# Mutating a minibinder against a PadR family protein

The target is the transcription regulator PadR N-terminal domain-containing protein from a Candidatus Bathyarchaeota archaeon.

Target sequence: MNSTSRGKYPRIGVPRGLLRHLSFQFLKEGPISGSEIADKIEEFADWRPSPGSIYPLLSHMQEKGLIKVHLDEDPNLKRFKITDAGREYVKEVLSHGDHLKSRNLNLRKMYWRIHMGMPGELYESLGALLDAVEENYMMHKGNDEASEGLKAALDSAVNEIREIDS

Starting binder sequence: QELTDEEQFARELAAALALLDAFEAYLKSEGGEEREAAYQALLEAAREAYRVGYENSDDPVDDIDDMDDEQTDYVANRLLYEYFGL

This is the structural model for those sequences.
């Protein structure tokens, strides 16, 4: 046995280019520090980037004019803010996303139909739910009350589904 | 020769899309030898996507060549999730 007493699964992290891309997504949401980006990556991937990977990425983005230092009252956090050039850069990189959304939904429906045996009307309704969630989120992005409403609706649906045939 | 950030991400995305193609082929495969071949192709696409994604990584990462098929399957699932939300 050559495995440790811990960790059956490898710690694979996030590929460098994807780490940079995700960092830009968080920067689009507002000023954020390298440590806060690392926190968000850890939530996403159950793996925390080292300072040796995250801070050189941020420094390079700053050199290219894509982010800049955000003057912040907390002296212990150096936050960065995305610039207009950074926003334009991210738009160009993300231009392929629309094809992936449609393909990913089709792959999910294929899994539901073929491997779960889900009937057509049911997986179409499930797909429509996912589309409605995304549309609602995008329409009300940044609105805390709308986000709470969406979450409550989803939580209620989960509870109702679990009670079917109880 | 150092790649630009854009060129590196494009290489990563191309490998991730090849992984997605292999996943789709696996889902479409029939049982028996076809499904086993599709599964092995999926694992190989995951190995390639991992190698591309961690080439020149500044973080300590496990070597994909030291992973068995079960561990590689885990890598495939993580990369599909990270790139595509699957």
């Amino acid at each position: 046995m050559n495995s440790t007493s811990r960790g059956k699964y490898p710690r694979i992290g996030v590929p460098r280019g994807l780490l940079r891309h995700l960092s830009f997504q968080f920067l689009k949401e507002g000023p954020i520090s390298g440590s806060e980006i690392a926190d968000k990556i850890e939530e996403f991937a159950d793996w925390r980037p080292s300072p040796g990977s995250i801070y050189p990425l941020l420094s390079h983005m700053q050199e290219k004019g894509l982010i800049k230092v955000h003057l912040d009252e907390d002296p212990n956090l150096k936050r960065f803010k995305i610039t207009d050039a950074g926003r334009e850069y991210v738009k160009e990189v993300l231009s392929h996303g629309d094809h992936l959304k449609s393909r990913n939904l089709n792959l999910r429906k294929m899994y539901w139909r073929i491997h779960m045996g889900m009937p057509g009307e049911l997986y179409e309704s499930l797909g429509a739910l996912l589309d409605a969630v995304e549309e609602n989120y995008m329409m009300h992005k940044g609105n805390d009350e709308a986000s709470e409403g969406l979450k409550a609706a989803l939580d209620s649906a989960v509870n109702e589904i679990r009670e079917i045939d109880s | 020769q150092e790649l630009t950030d854009e060129e590196q991400f494009a290489r990563e995305l191309a490998a991730a899309l090849a992984l997605l193609d292999a996943f789709e082929a696996y889902l479409k495969s029939e049982g028996g030898e076809e499904r086993e071949a599709a599964y092995q192709a999926l694992l190989e696409a995951a190995r390639e996507a991992y190698r591309v994604g961690y080439e020149n990584s500044d973080d300590p990462v496990d070597d994909i060549d030291d992973m068995d098929d079960e561990q590689t399957d885990y890598v495939a699932n993580r990369l599909l999730y990270e790139y595509f939300g699957l």

All structures and changes in binding described here are computed predictions, not measurements.

## F9S

Versus the starting design, our first incumbent, the F9S mutant is probably the weaker binder. F9, in binder helix 1, rests against the target's G17, L18, H21 and V93. With serine there, the binder cannot be placed reliably. A small polar side chain presumably cannot cover this largely nonpolar patch, and F9 stays.

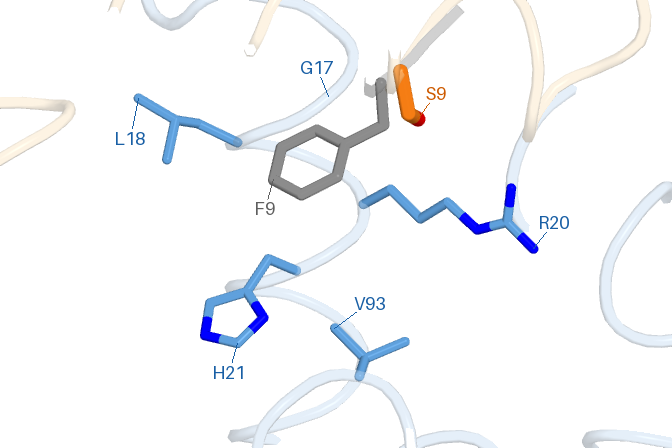
F9S near target G17, L18, H21 and V93, with the old side chain gray, the new one orange and target residues blue. Only one of the repeated predictions is pictured each time, with dashes for its possible hydrogen bonds; the text counts only contacts that most of the models share.

## G53W+Y74L

The bottom line on G53W+Y74L is much poorer predicted binding. G53, in binder helix 2, forms a backbone-to-backbone hydrogen bond with target R16, while Y74, in helix 3, lies against target Y9 and P10. The mutant has no dependable bound model and is discarded. Tryptophan may crowd the close backbone approach, or leucine may cover the target loop less well than a ring does.

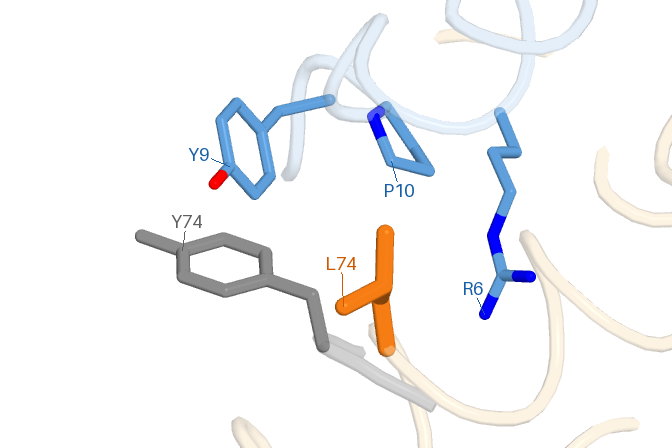
Y74L beside target R6, Y9 and P10.

## L20Y

Scoring L20Y suggests far poorer binding to the target. L20, in binder helix 1, nestles against target R103 and L107, and tyrosine leaves the binding arrangement uncertain. Leucine suits both another leucine and the hydrocarbon stem of an arginine, whereas a longer, rigid ring may not fit between the helices. The incumbent keeps L20.

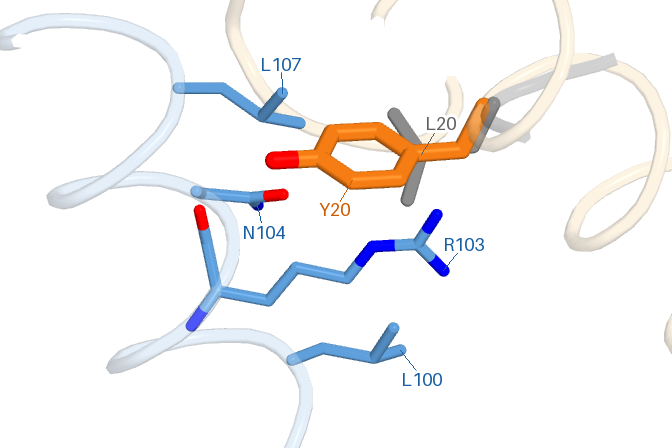
L20Y laid onto the incumbent's pose, with target L100, R103, N104 and L107.

## D5P+L20Y

Against the incumbent, D5P+L20Y is predicted to be much the weaker binder. D5, in binder helix 1, forms salt bridges with target R16 and R20 and a hydrogen bond with H60, none of which a proline side chain can supply. No reliable complex emerges, and the pair is rejected. Because L20Y is already very damaging alone, this says little about proline.

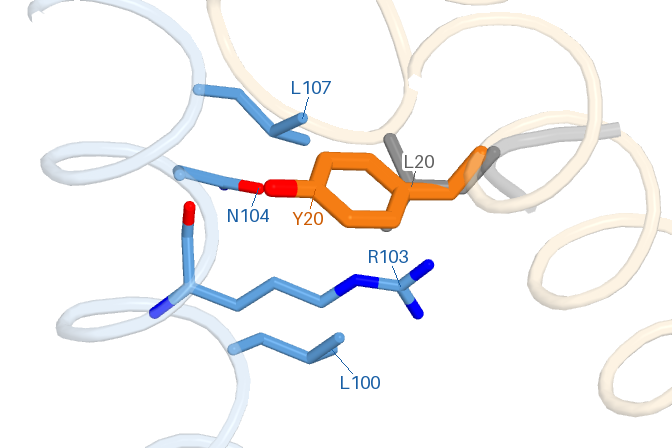
The L20Y mutation of this pair, superimposed on the incumbent's pose near target R103 and L107.

## L20D+R78M

For L20D+R78M, the computed verdict is much poorer binding. Aspartate puts a charge where binder L20 meets target R103 and L107. Methionine replaces R78 of helix 3, which lies against target I12 and hydrogen bonds to the backbone of A45. The mutant has no trustworthy placement and is dropped. Lost nonpolar packing, a lost hydrogen bond or both could be responsible.

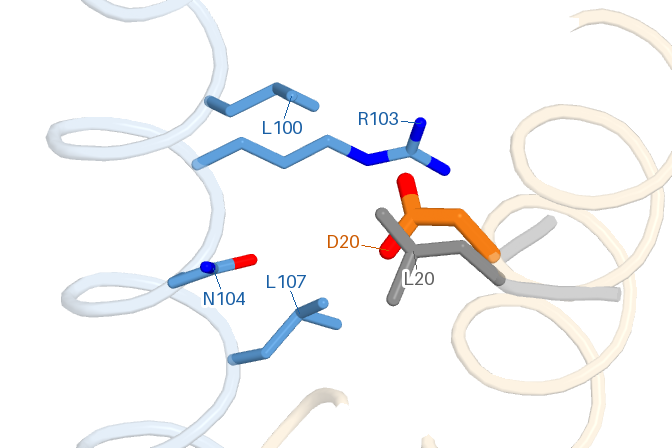
L20D laid onto the incumbent's pose among target L100, R103, N104 and L107.

## Y50G

Evaluating Y50G points to a large loss of predicted binding. Y50, in binder helix 2, covers target I12, and without it the binder's position is unresolved. Glycine offers no side chain for packing and also favors helices poorly, so the damage may extend to the binder's own fold. Y50 is retained.

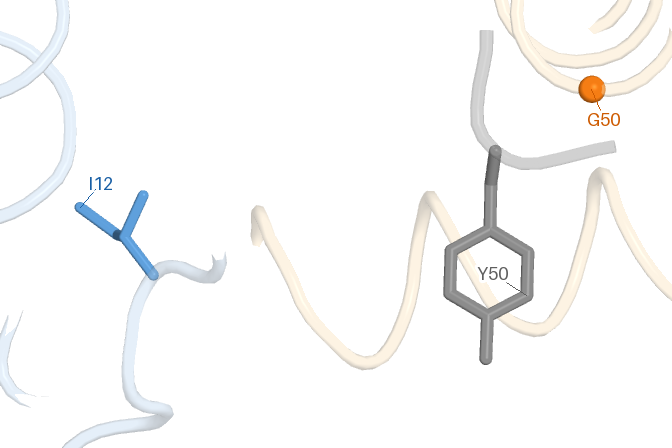
Y50G next to target I12.

## D5E+L20K

Compared with the incumbent, D5E+L20K is expected to bind far more weakly. Glutamate preserves the charge that binder D5 presents to target R16 and R20, but lengthens its reach. Lysine at binder position 20 brings a positive charge toward target R103. Repulsion there is plausible, although two mutations and no reliable bound model leave the cause open. Neither is kept.

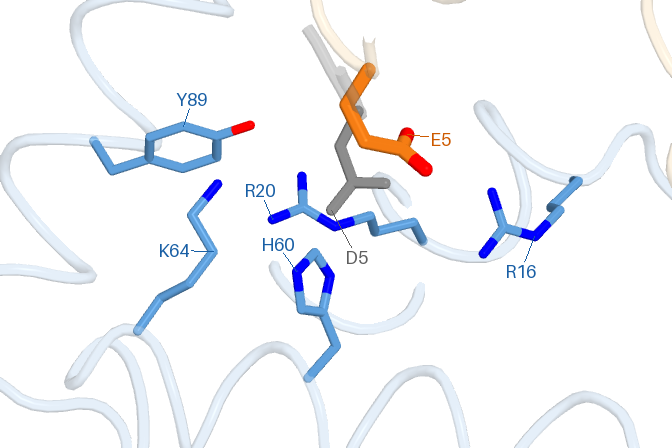
D5E laid onto the incumbent's pose, with target R16, R20, H60, K64 and Y89.

## L20Y+Y74I

The bottom line on L20Y+Y74I is a steep fall in predicted binding. Binder Y74 gives up the ring that meets target Y9 and P10, and position 20 again presents tyrosine to target R103 and L107. The complex cannot be modelled with confidence. L20Y could explain this by itself, so the effect of isoleucine is unknown. The incumbent stands.

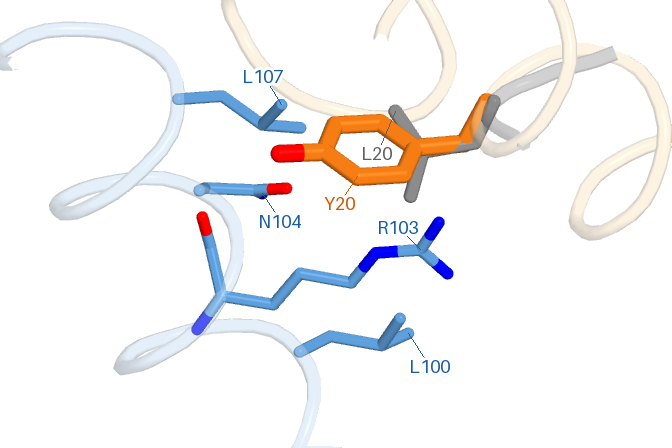
The L20Y mutation of this pair, placed on the incumbent's pose beside target L100, R103, N104 and L107.

## L17E+S57N

Scoring L17E+S57N predicts better binding to the target. L17, in binder helix 1, only grazes target L100 and R103, and E17 still just brushes R103. In a binder loop, S57 has no lasting partner, while N57 lightly touches target V14. Elsewhere, binder D5 gains a salt bridge with target K64.

Glutamate may complement the positive charge around R103, but such faint contacts do not clearly explain the gain. This mutant becomes the incumbent.

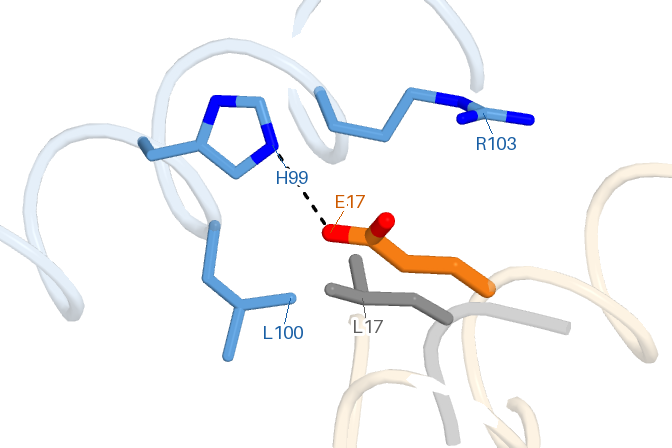
L17E near target H99, L100 and R103.

## Y81L+G85Q

Versus the new incumbent, Y81L+G85Q is predicted to be the weaker binder. Y81, in binder helix 3, rests on target F44 and hydrogen bonds to its backbone, whereas L81 meets target Y111 instead. Binder loop residue G85 makes a backbone hydrogen bond to target R108, but Q85 finds no steady partner.

Helix 1 also trades contacts: binder E17 and L20 gain packing with target L100, for example, while F9 loses target H21. The missing hydrogen bonds may outweigh what is gained, and both mutations are discarded.

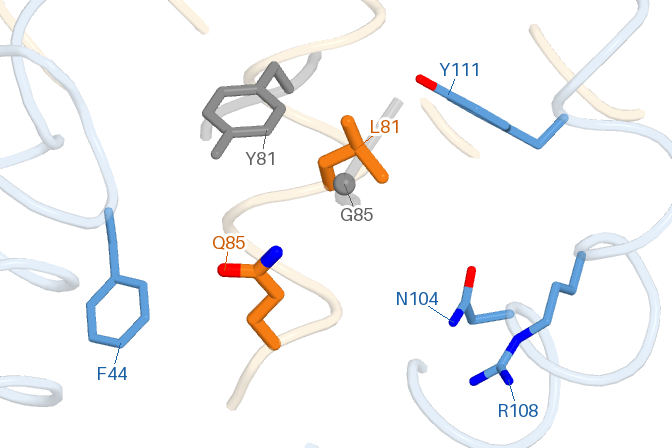
Y81L+G85Q with target F44, N104, R108 and Y111.

## N56Y+D62P

For N56Y+D62P, the prediction comes down to poorer binding. Both sites lie in a binder loop. N56 only skims target R16, while Y56 makes a backbone hydrogen bond to it. P62 preserves the packing of D62 against target P10 but loses its hydrogen bonding to the R11 backbone. Proline has neither an amide hydrogen nor a polar side chain, which may account for the decline. The incumbent is unchanged.

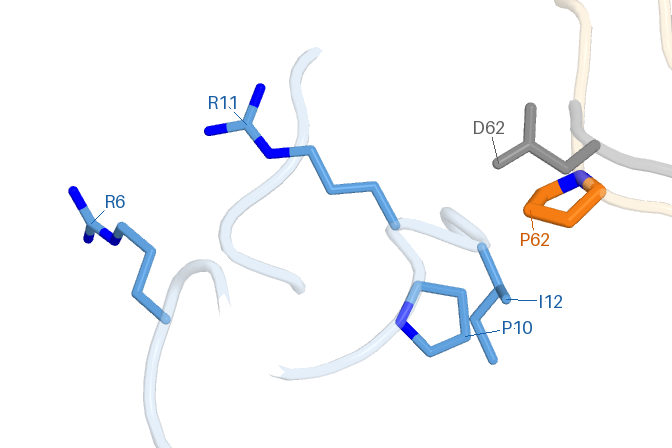
D62P beside target R6, P10, R11 and I12.

## F9W+R78K

Modelling F9W+R78K suggests better binding to the target. Binder W9 meets target G17, L18 and H21, just as F9 does. Binder K78, like R78, touches target I12 and hydrogen bonds to the A45 backbone, while binder V61 loses contact with I12.

These contacts do not explain the improvement. A larger ring may cover its patch more fully, consistent with the setback from serine, but neither mutation is tested alone. Both are carried forward.

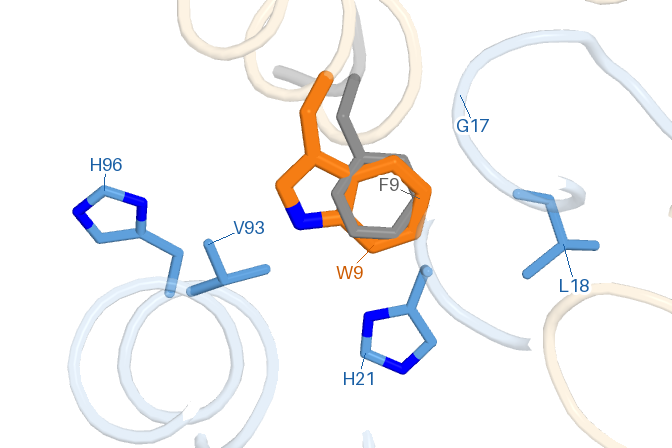
F9W against target G17, L18, H21, V93 and H96.

## E6S+K78R

Relative to the incumbent, E6S+K78R is expected to be a far weaker binder. E6, in binder helix 1, lies against target Y89 and hydrogen bonds to it, whereas S6 hardly reaches it. Restored binder R78 keeps lysine's contacts and adds a hydrogen bond to the target G13 backbone. Among other shifts, binder Y81 loses its hydrogen bond to target F44, and E82 loses contact with target V14.

Since earlier incumbents tolerate arginine, shortening E6 is the likelier cause, though that is an inference. E6 and K78 stay.

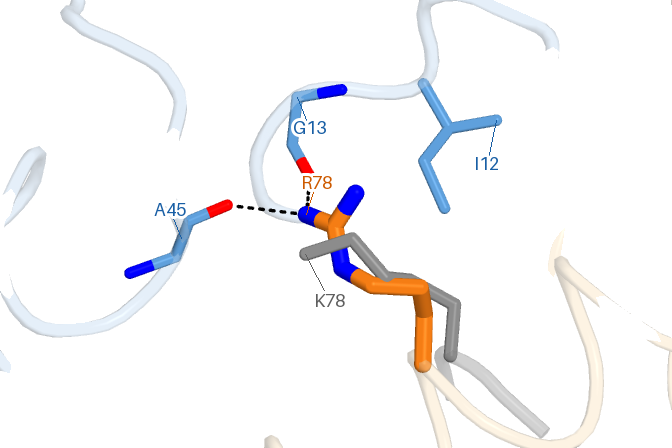
K78R with target I12, G13 and A45.

## E55L+Y74R

The bottom line on E55L+Y74R is much poorer computed binding. Binder loop residue E55 makes only glancing contact with target R16, but leucine removes a complementary charge. Arginine replaces the binder ring lying on target Y9 and P10, adding positive charge near an already basic stretch. Either could hurt, and no dependable complex is available to distinguish them. The mutant is set aside.

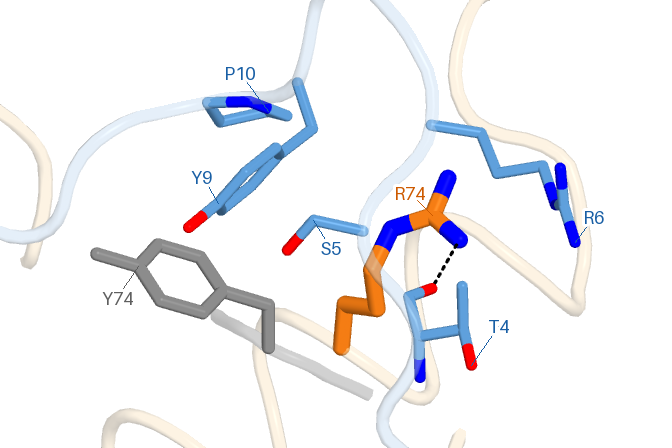
Y74R near target T4, S5, R6, Y9 and P10.

## D62V+E82N

Scoring D62V+E82N suggests essentially unchanged binding in the model. Binder V62 retains contact with target P10. In helix 3, E82 lies against target V14 and F44, whereas N82 hydrogen bonds to the target G13 backbone. Binder N57 gains contacts with target R16, while L27, D59 and L79 lose interactions with target H115, S50 and P15, respectively. Gains and losses may cancel, and neither acid appears essential. The incumbent remains.

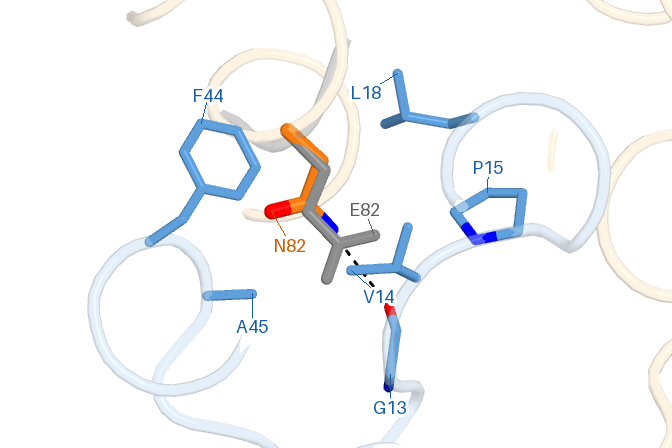
E82N among target G13, V14, P15, L18, F44 and A45.

## E82F

Versus the incumbent, the E82F mutant is predicted to be the stronger binder. Where binder E82 touches target V14 and F44, F82 also reaches I12, G13 and A45. An aromatic ring probably suits this nonpolar hollow better than either glutamate or asparagine.

Binder L27 also gains contact with target Y111. The improvement comes despite lost contacts from binder E12, G53 and Y54 to target P15, R16 and V14, respectively. E82F is kept.

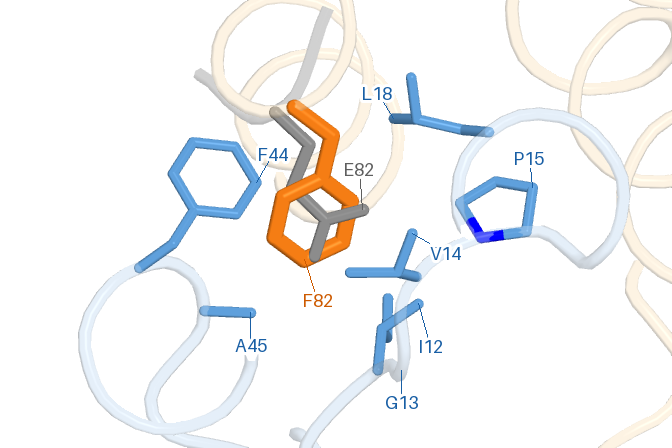
E82F surrounded by target I12, G13, V14, P15, L18, F44 and A45.

## The resulting design

The best design carries F9W+L17E+S57N+R78K+E82F. It is predicted to bind far better than the starting design, with a confidently modelled interface.

Final binder sequence: QELTDEEQWARELAAAEALLDAFEAYLKSEGGEEREAAYQALLEAAREAYRVGYENNDDPVDDIDDMDDEQTDYVANKLLYFYFGL

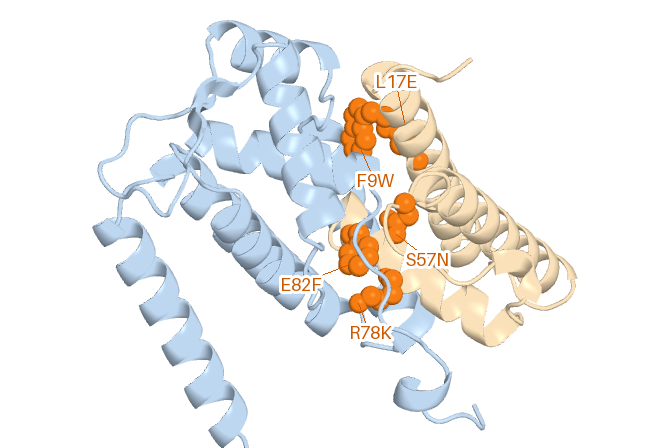
The whole final complex, with the target pale blue, the binder pale orange and side chains that differ from the start as orange spheres.

## What this target wants from a binder

The predictions favor aromatic side chains on two largely nonpolar patches. Phenylalanine at binder position 82, between target residues I12 to V14 and the F44 and A45 pair, is the only improvement traced to a single mutation. Position 9 favors a large ring over target G17, L18 and H21, and serine does worse. Size must still match the site: position 20 favors leucine against target R103 and L107, and every mutant replacing it fares far worse.

Around this packing, the models favor acids facing the target's basic residues. In the final complex, binder D5 pairs with target R20, E6 with K64, D21 and E24 with R103, and E70 with K8. Binder E12, Y54 and Y81 add hydrogen bonds to the target backbone, and lysine at position 78 lies against target I12.

The predictions argue against tyrosine at binder position 20 and glycine at 50. More tentatively, because the evidence comes from paired mutations, they disfavor a charge at 20, shortening E6, enlarging G53 or G85, placing proline at 62, and removing the rings of Y74 or Y81.